The target is a carboxypeptidase regulatory-like domain-containing protein from Streptomyces.

Target sequence: MFLGPAPQDRLGRRRPRPAVEAPEPAPPAPAEPPKEEGVFGATVVHGFVRTEEGEPVADAVLTLLSPGGEQLDRVATLADGSYILSARPGGSYLLAAVSREYEPWTRHIAVGGEPLIHDLTLSPSEAASPSRPA

Starting nanobody, numbered sequentially along the chain: EVQLQASGGGFVQPGGSLRLSCAASGSTSGIIAMGWFRQAPGKEREFVSAIEAGSSGTSYYADSVKGRFTISRDNSKNTVYLQMNSLRAEDTATYYCAPLLYDPDLGPYFYWGQGTQVTVSS

Predicted structure:
Amino acid sequence: MFLGPAPQDRLGRRRPRPAVEAPEPAPPAPAEPPKEEGVFGATVVHGFVRTEEGEPVADAVLTLLSPGGEQLDRVATLADGSYILSARPGGSYLLAAVSREYEPWTRHIAVGGEPLIHDLTLSPSEAASPSRPA
Amino acid sequence: EVQLQASGGGFVQPGGSLRLSCAASGSTSGIIAMGWFRQAPGKEREFVSAIEAGSSGTSYYADSVKGRFTISRDNSKNTVYLQMNSLRAEDTATYYCAPLLYDPDLGPYFYWGQGTQVTVSS
């Protein structure tokens, strides 16, 4: 039972989620595939991109790369700094984040069978000084 | 395009040490990280370690090598090093250095250098 308010809605003064049972379990169209933990296609990496002061960074581009060099997914952060990337369970990846005014950010991540929450902080690049035109 | 020179492989006994080097030259301004990867025969390529090219170079490691391997770089030479200590038989592989470059249109991509062989055997 998920009693914690849905994703930071904190019972956002709109109706609480009335169907709080197992969240949108996919329709039960059982062509007999294995459960999602045996997912053969995807899990997710998600989180927020923020500045050192805690401000969200919108429009940062996050890319997930395989060790073989393939870009597996690529998204831009929303206005609240949030992102969601698809990943295969059990994989090892590099996550890269790039934004104009910020230093590039990279990290190795290992993704198990469950969604991975990965927040990150971007630091201003030296070239982003506002009083020095490039 | 970037040009890479990886070196330092060889034969060592278990518990021994090696230091790999990877020098990058040519078009290096787009590099956002330098990585080491390895591939043993019959296995997929796997991440070993990387160091960011940004302001002070955060380094990070695969769990299998943490505490035994150390990545470092010399910015004046565009060279990264992988100090490998306490080597084990399972570290036997061809080791590749690979810059991660960023292109605003294509996004990030690896540029693979030639590998250097590391063999850990009694």

All structures and binding effects here are computed, and only experiments could confirm them.

Q: What happens with I32L/L100M, in the binder's CDR1 and CDR3?

A: The pair is predicted to weaken binding greatly. Ile32 rests against the target's Pro104 and Thr106, while Leu100 only grazes the target's Leu65, Ala96 and Thr106. Both replacements remain hydrophobic, yet the variant cannot be placed reliably, and neither mutation can be blamed alone. The starting sequence remains the working design.

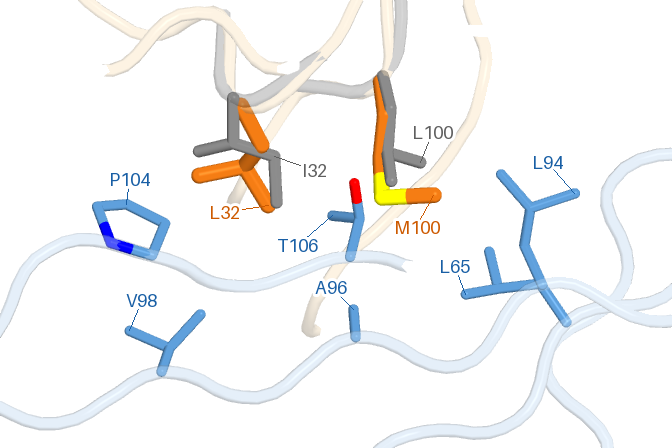
I32L/L100M laid onto the earlier pose near target Leu65, Pro104 and Thr106, with old side chains gray, new ones orange and target residues blue. Each close-up shows one of several predicted models, with close polar atoms joined by dashes; only those that persist from model to model count as bonds in the text.

Q: How does S55R/T58I, in CDR2, fare?

A: This variant is expected to be a stronger binder, and it becomes the working design. Ser55 hardly reaches the target's Glu103, whereas Arg55 hydrogen-bonds to the target backbone at Pro124. Ile58 lies against the target's Arg107, which Thr58 only brushes. Longer reach and more nonpolar surface may both help, though this step does not separate them.

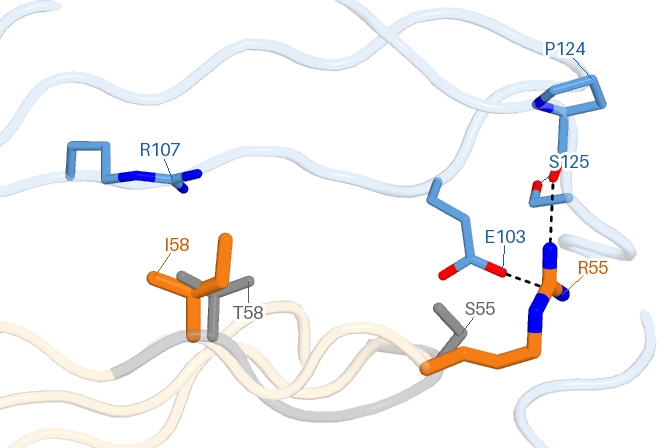
S55R/T58I with target Glu103, Arg107, Pro124 and Ser125.

Q: What does L100R do in CDR3?

A: It is predicted to weaken binding sharply and is dropped. Leu100 makes only glancing contact with the target's Leu65 and Thr106, but with arginine no dependable pose emerges. A long, charged side chain may be hard to accommodate beside this largely nonpolar patch, so light contact need not mean freedom to change.

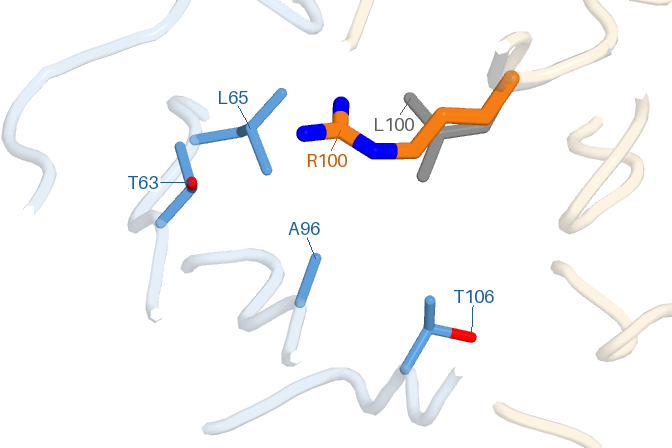
L100R laid onto the earlier pose, with target Thr63, Leu65, Ala96 and Thr106.

Q: And G54N/I58T, in CDR2?

A: Predicted binding is about the same, so the working design stands. Gly54 scarcely meets the target's Glu103; Asn54 leans on it and hydrogen-bonds to the target backbone at Pro104. Thr58 keeps the contact with the target's Arg107, and the binder's Arg55 gains a salt bridge to the target's Glu126. The added contacts bring no evident net benefit.

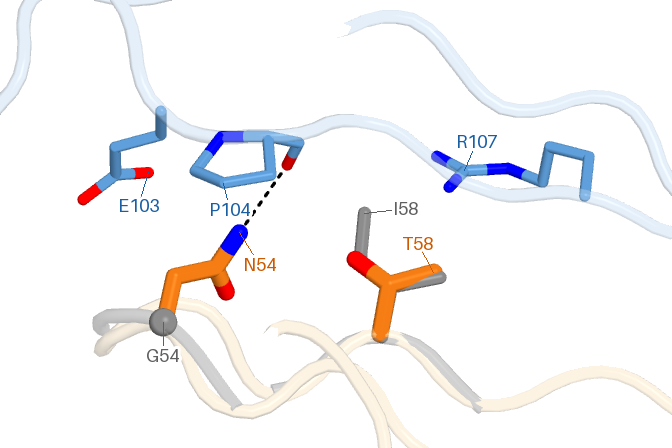
G54N/I58T near target Glu103, Pro104 and Arg107, with the old binder laid onto the new pose.

Q: What follows from I32V, in CDR1?

A: A much weaker binder is expected, and Ile32 stays. Valine still touches the target's Pro104, as isoleucine does, and the binder's Arg55 gains the salt bridge to the target's Glu126, so the contacts do not explain the loss. Valine is one carbon smaller, which suggests that this site is sensitive to exact fit.

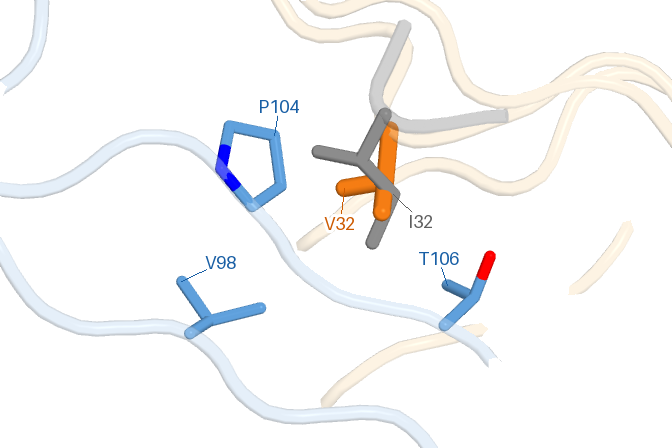
I32V with target Val98, Pro104 and Thr106.

Q: Suppose the step is S29N/Y102S, in CDR1 and CDR3?

A: Binding is predicted to weaken greatly, and neither mutation is kept. Binder position 29 has no lasting target contact with either residue. Tyr102 lies against the target's Val98, which serine barely reaches. Losing the ring over a hydrophobic side chain is the likelier cause, although it is not tested alone.

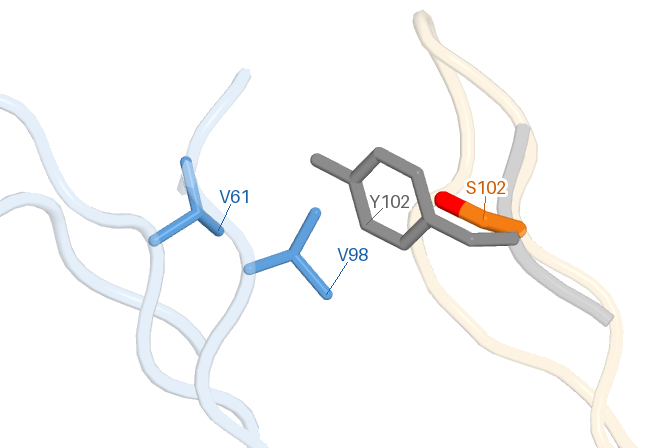
Y102S with target Val61 and Val98.

Q: What comes of Y102W/L106R, both in CDR3?

A: No appreciable change in binding is predicted, and the pair is set aside. Trp102 covers the target's Val61 as well as Val98. The binder's Arg106 keeps the hydrogen bonds that Leu106 makes to the target's Gln71 and Arg74; these use the binder's backbone, which may explain why they survive so different a side chain. The binder's Arg55 again pairs with the target's Glu126.

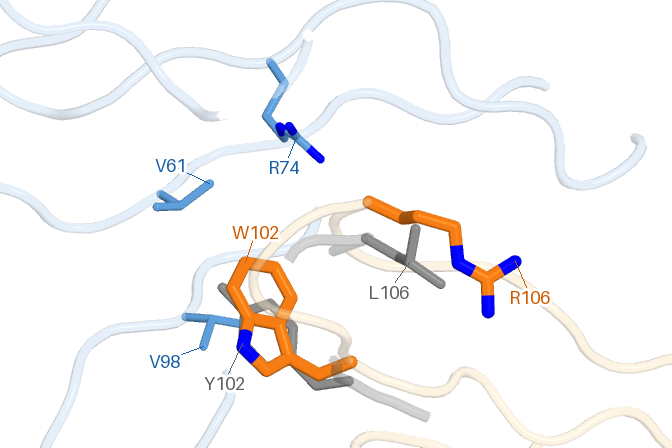
Y102W/L106R with target Val61, Arg74 and Val98.

Q: How about I32F/P108G, in CDR1 and CDR3?

A: This is expected to be a far weaker binder and is discarded. In the working design, Ile32 meets the target's Pro104, while Pro108 sits on the target's Thr63 and hydrogen-bonds through its backbone to the target's Gln71. The variant has no trustworthy pose. Phenylalanine might crowd its site, or glycine might loosen the loop.

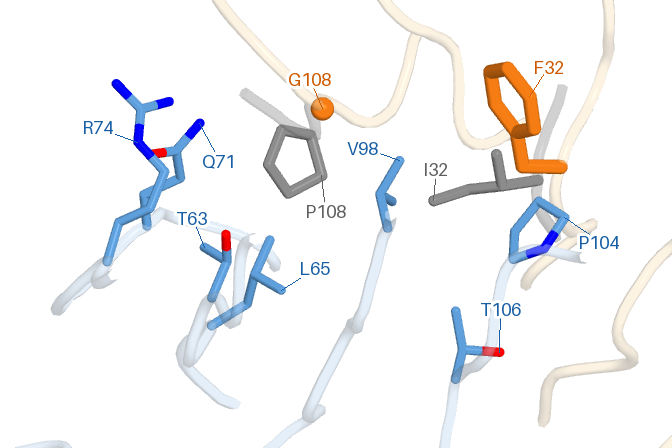
I32F/P108G laid onto the earlier pose, with target Thr63, Gln71 and Pro104.

Q: What is the effect of I58L, in CDR2?

A: It is predicted to weaken binding, so Ile58 remains. Both isomers lie against the target's Arg107, leaving no lost contact to account for the result. Isoleucine branches closer to the backbone, as threonine does, and that shape may suit the position better.

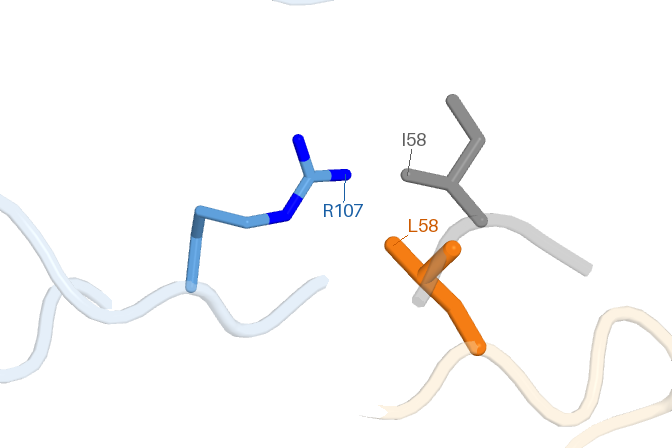
I58L with target Arg107.

Q: Where does E52N, in CDR2, lead?

A: It is predicted to strengthen binding and joins the working design. Glu52 touches the target's Trp105, hydrogen-bonds to the backbone of its Thr106 and forms a salt bridge with its Arg107. Asn52 concentrates on Thr106, nestling against it and bonding to both backbone and side chain. The pose shifts, bringing the binder's Phe37 onto the target's Pro67 and the binder's Pro108 onto the target's Leu65. A short amide that both donates and accepts hydrogen bonds seems worth more here than the salt bridge.

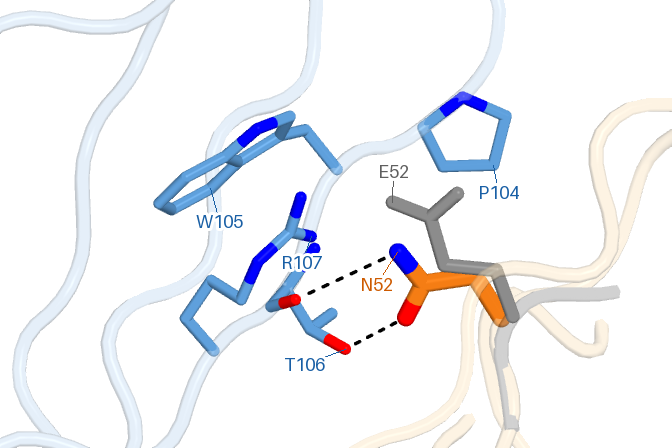
E52N near target Trp105, Thr106 and Arg107, with the old binder laid onto the new pose.

Q: What about N52D/D105E, in CDR2 and CDR3?

A: The expected result is a weaker binder, which is not kept. Asp52 bonds to the side chain of the target's Thr106 and pairs with its Arg107, but loses asparagine's packing and backbone bond as the pose shifts. The binder's Glu105 retains Asp105's backbone bond to the target's Arg74. This again hints that position 52 prefers a neutral amide, though D105E may contribute.

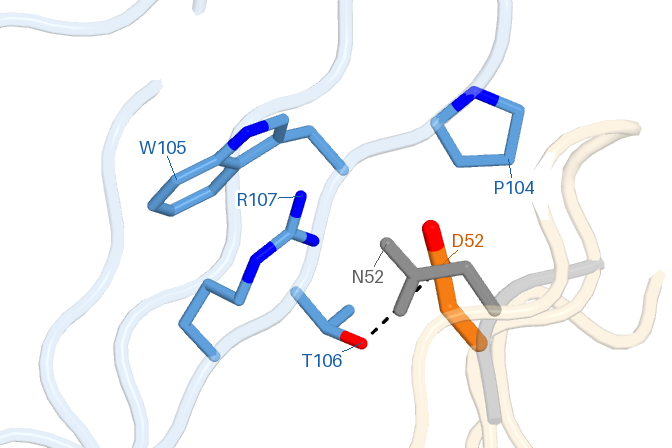
N52D with target Pro104, Trp105, Thr106 and Arg107.

Q: How does the design respond to Y102F/P108A, in CDR3?

A: It is expected to be a stronger binder, and both mutations carry forward. Where tyrosine meets the target's Val98, Phe102 also reaches its Val61, a plausible match of nonpolar surfaces. Ala108 gives up proline's contact with the target's Leu65, keeps those with its Thr63 and Gln71, and adds a backbone hydrogen bond to Thr63, perhaps because alanine has the backbone NH that proline lacks. The pose shifts, and the binder's Arg45 bonds to the target backbone at Gly68. Either mutation, or both, could be responsible.

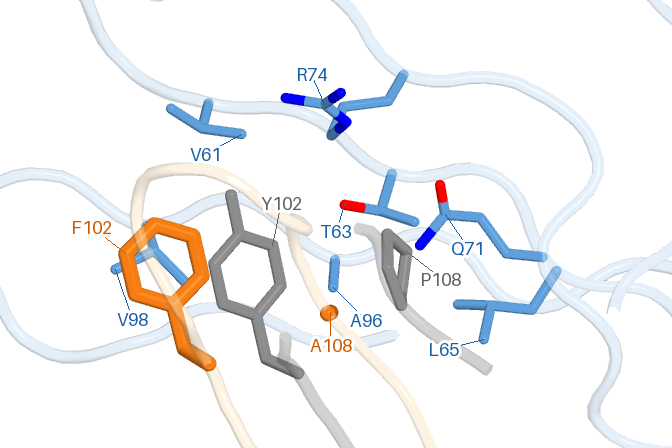
Y102F/P108A with target Val61, Thr63, Gln71 and Val98.

Q: What do we get from N52S/F102D, in CDR2 and CDR3?

A: Binding is predicted to weaken markedly, so the working design is unchanged. Ser52 only skims the target's Thr106, losing both of asparagine's hydrogen bonds. Asp102 still meets the target's Val98 but no longer its Val61. Shorter reach at one site and a charge against hydrophobic residues at the other could each be costly.

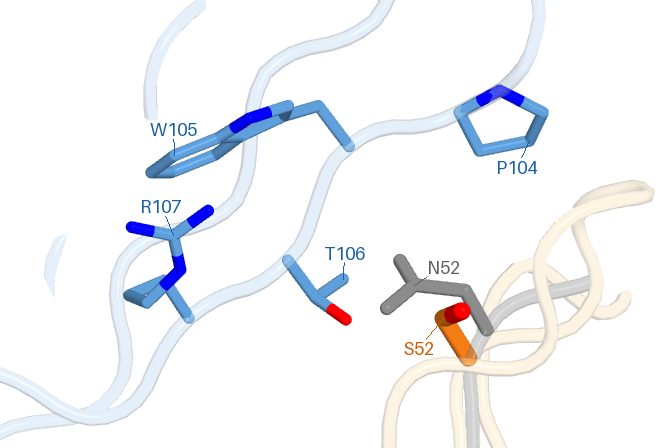
N52S with target Pro104, Trp105, Thr106 and Arg107.

Q: And if CDR2 takes R55H/I58W?

A: That is predicted to weaken binding and is left behind. His55 keeps a backbone hydrogen bond to the target's Glu103 but loses arginine's packing and salt bridge with the target's Glu126, as might be expected of a shorter, mostly neutral residue. Trp58, like isoleucine, rests on the target's Arg107, although its bulk may carry a cost too.

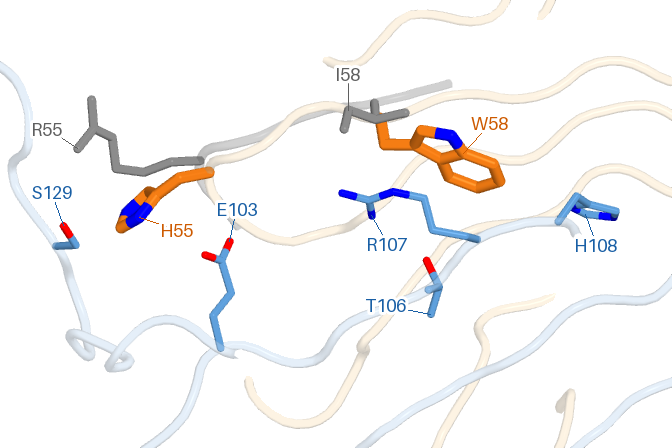
R55H/I58W near target Glu103 and Arg107, with the old binder laid onto the new pose.

Q: How does N52T/A108V, in CDR2 and CDR3, turn out?

A: The variant is expected to be a much weaker binder and is not adopted. Thr52 loses asparagine's hydrogen bonds, merely brushing the target's Thr106 and Arg107. Val108 touches the target's Thr63 and Leu65 but lacks alanine's backbone bonds. The binder's Asp105 and Leu106 also lose backbone bonds, to the target's Arg74 and Gln71 respectively. Valine may displace the loop, but its share of the damage is unknown.

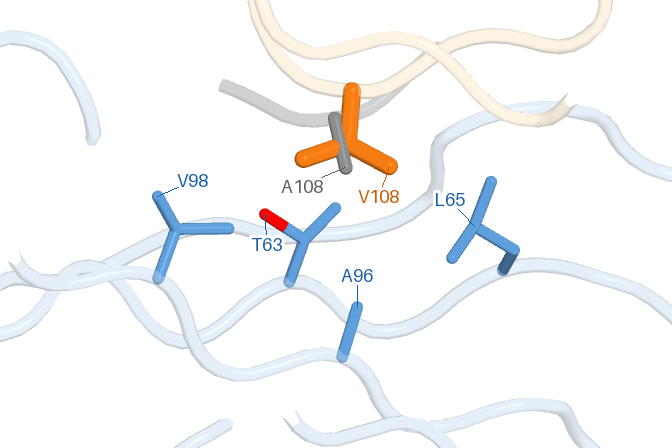
A108V with target Thr63, Leu65, Ala96 and Val98.

Q: What does A33Y/A108I do, in CDR1 and CDR3?

A: It is predicted to weaken binding severely, and both alanines stay. Ala33 lightly touches the target's Thr106, and Ala108 bonds to the target's Thr63 and Gln71. With both enlarged, no convincing pose is found. Crowding at either site is a reasonable guess.

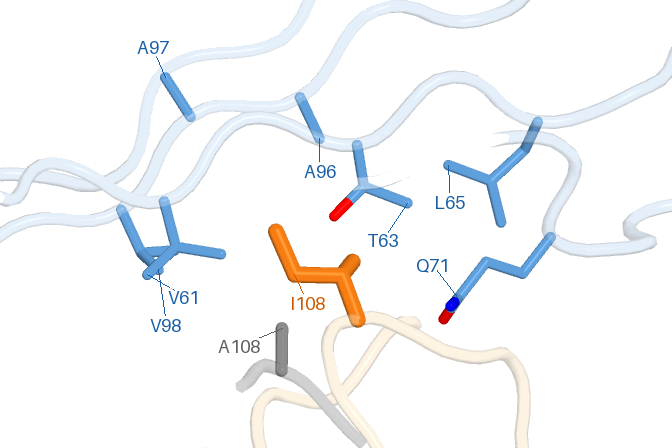
A108I with target Thr63, Leu65, Gln71 and Val98.

Q: What happens with G54A, in CDR2?

A: Predicted binding is essentially unchanged, and Gly54 is retained. Alanine settles against the target's Glu103, which glycine hardly touches. The binder's Ala33 and Tyr60 gain contacts, while its Asn52 trades packing and a backbone bond at the target's Thr106 for a bond to the target backbone at Pro104. Gains and losses appear to balance.

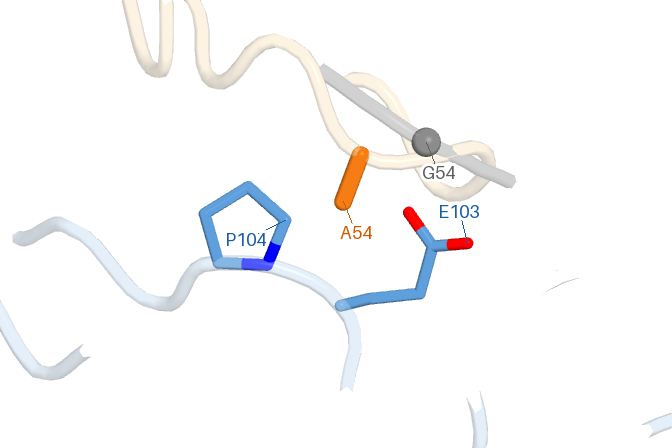
G54A with target Glu103 and Pro104.

The best design overall carries E52N/S55R/T58I/Y102F/P108A and is expected to be a much stronger binder than the start.

Final sequence: EVQLQASGGGFVQPGGSLRLSCAASGSTSGIIAMGWFRQAPGKEREFVSAINAGRSGISYYADSVKGRFTISRDNSKNTVYLQMNSLRAEDTATYYCAPLLFDPDLGAYFYWGQGTQVTVSS

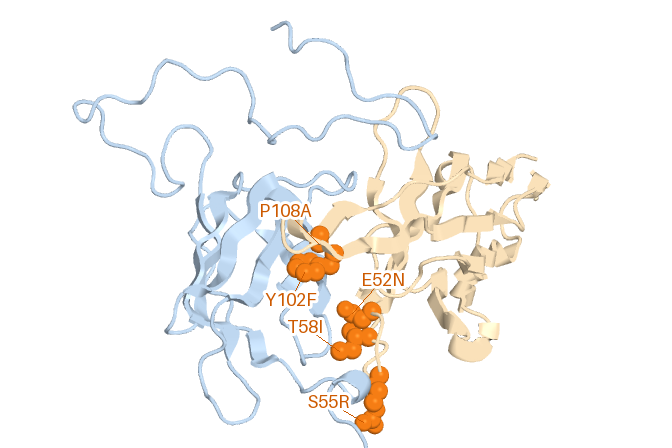
The whole final complex, with the target pale blue, the binder pale orange and side chains that differ from the start as orange spheres.

The predictions favor a binder that covers this target's exposed strands with closely fitted side chains. In CDR1, that means Ile32 against the target's Val98, Pro104 and Thr106. In CDR2, they favor the neutral amide of Asn52 at the target's Thr106, the long, positive Arg55 near its Glu126, and the beta-branched Ile58 on its Arg107. In CDR3, they favor an aromatic ring, Phe102, over the target's Val61 and Val98, and a small Ala108, with the loop's backbone bonding to the target's Thr63, Gln71 and Arg74. The binder's aromatic Phe37, Phe47, Tyr60, Phe110 and Trp112, along with Arg45, complete the modelled interface, though no step tests them.

On the binder, the predictions disfavor trimming Ile32, arginine at 100 and leucine at 58. Paired mutations also caution against acidic or small hydroxyl residues at 52, small polar ones at 102 and bulky branched ones at 108. Added contacts alone do not ensure stronger predicted binding.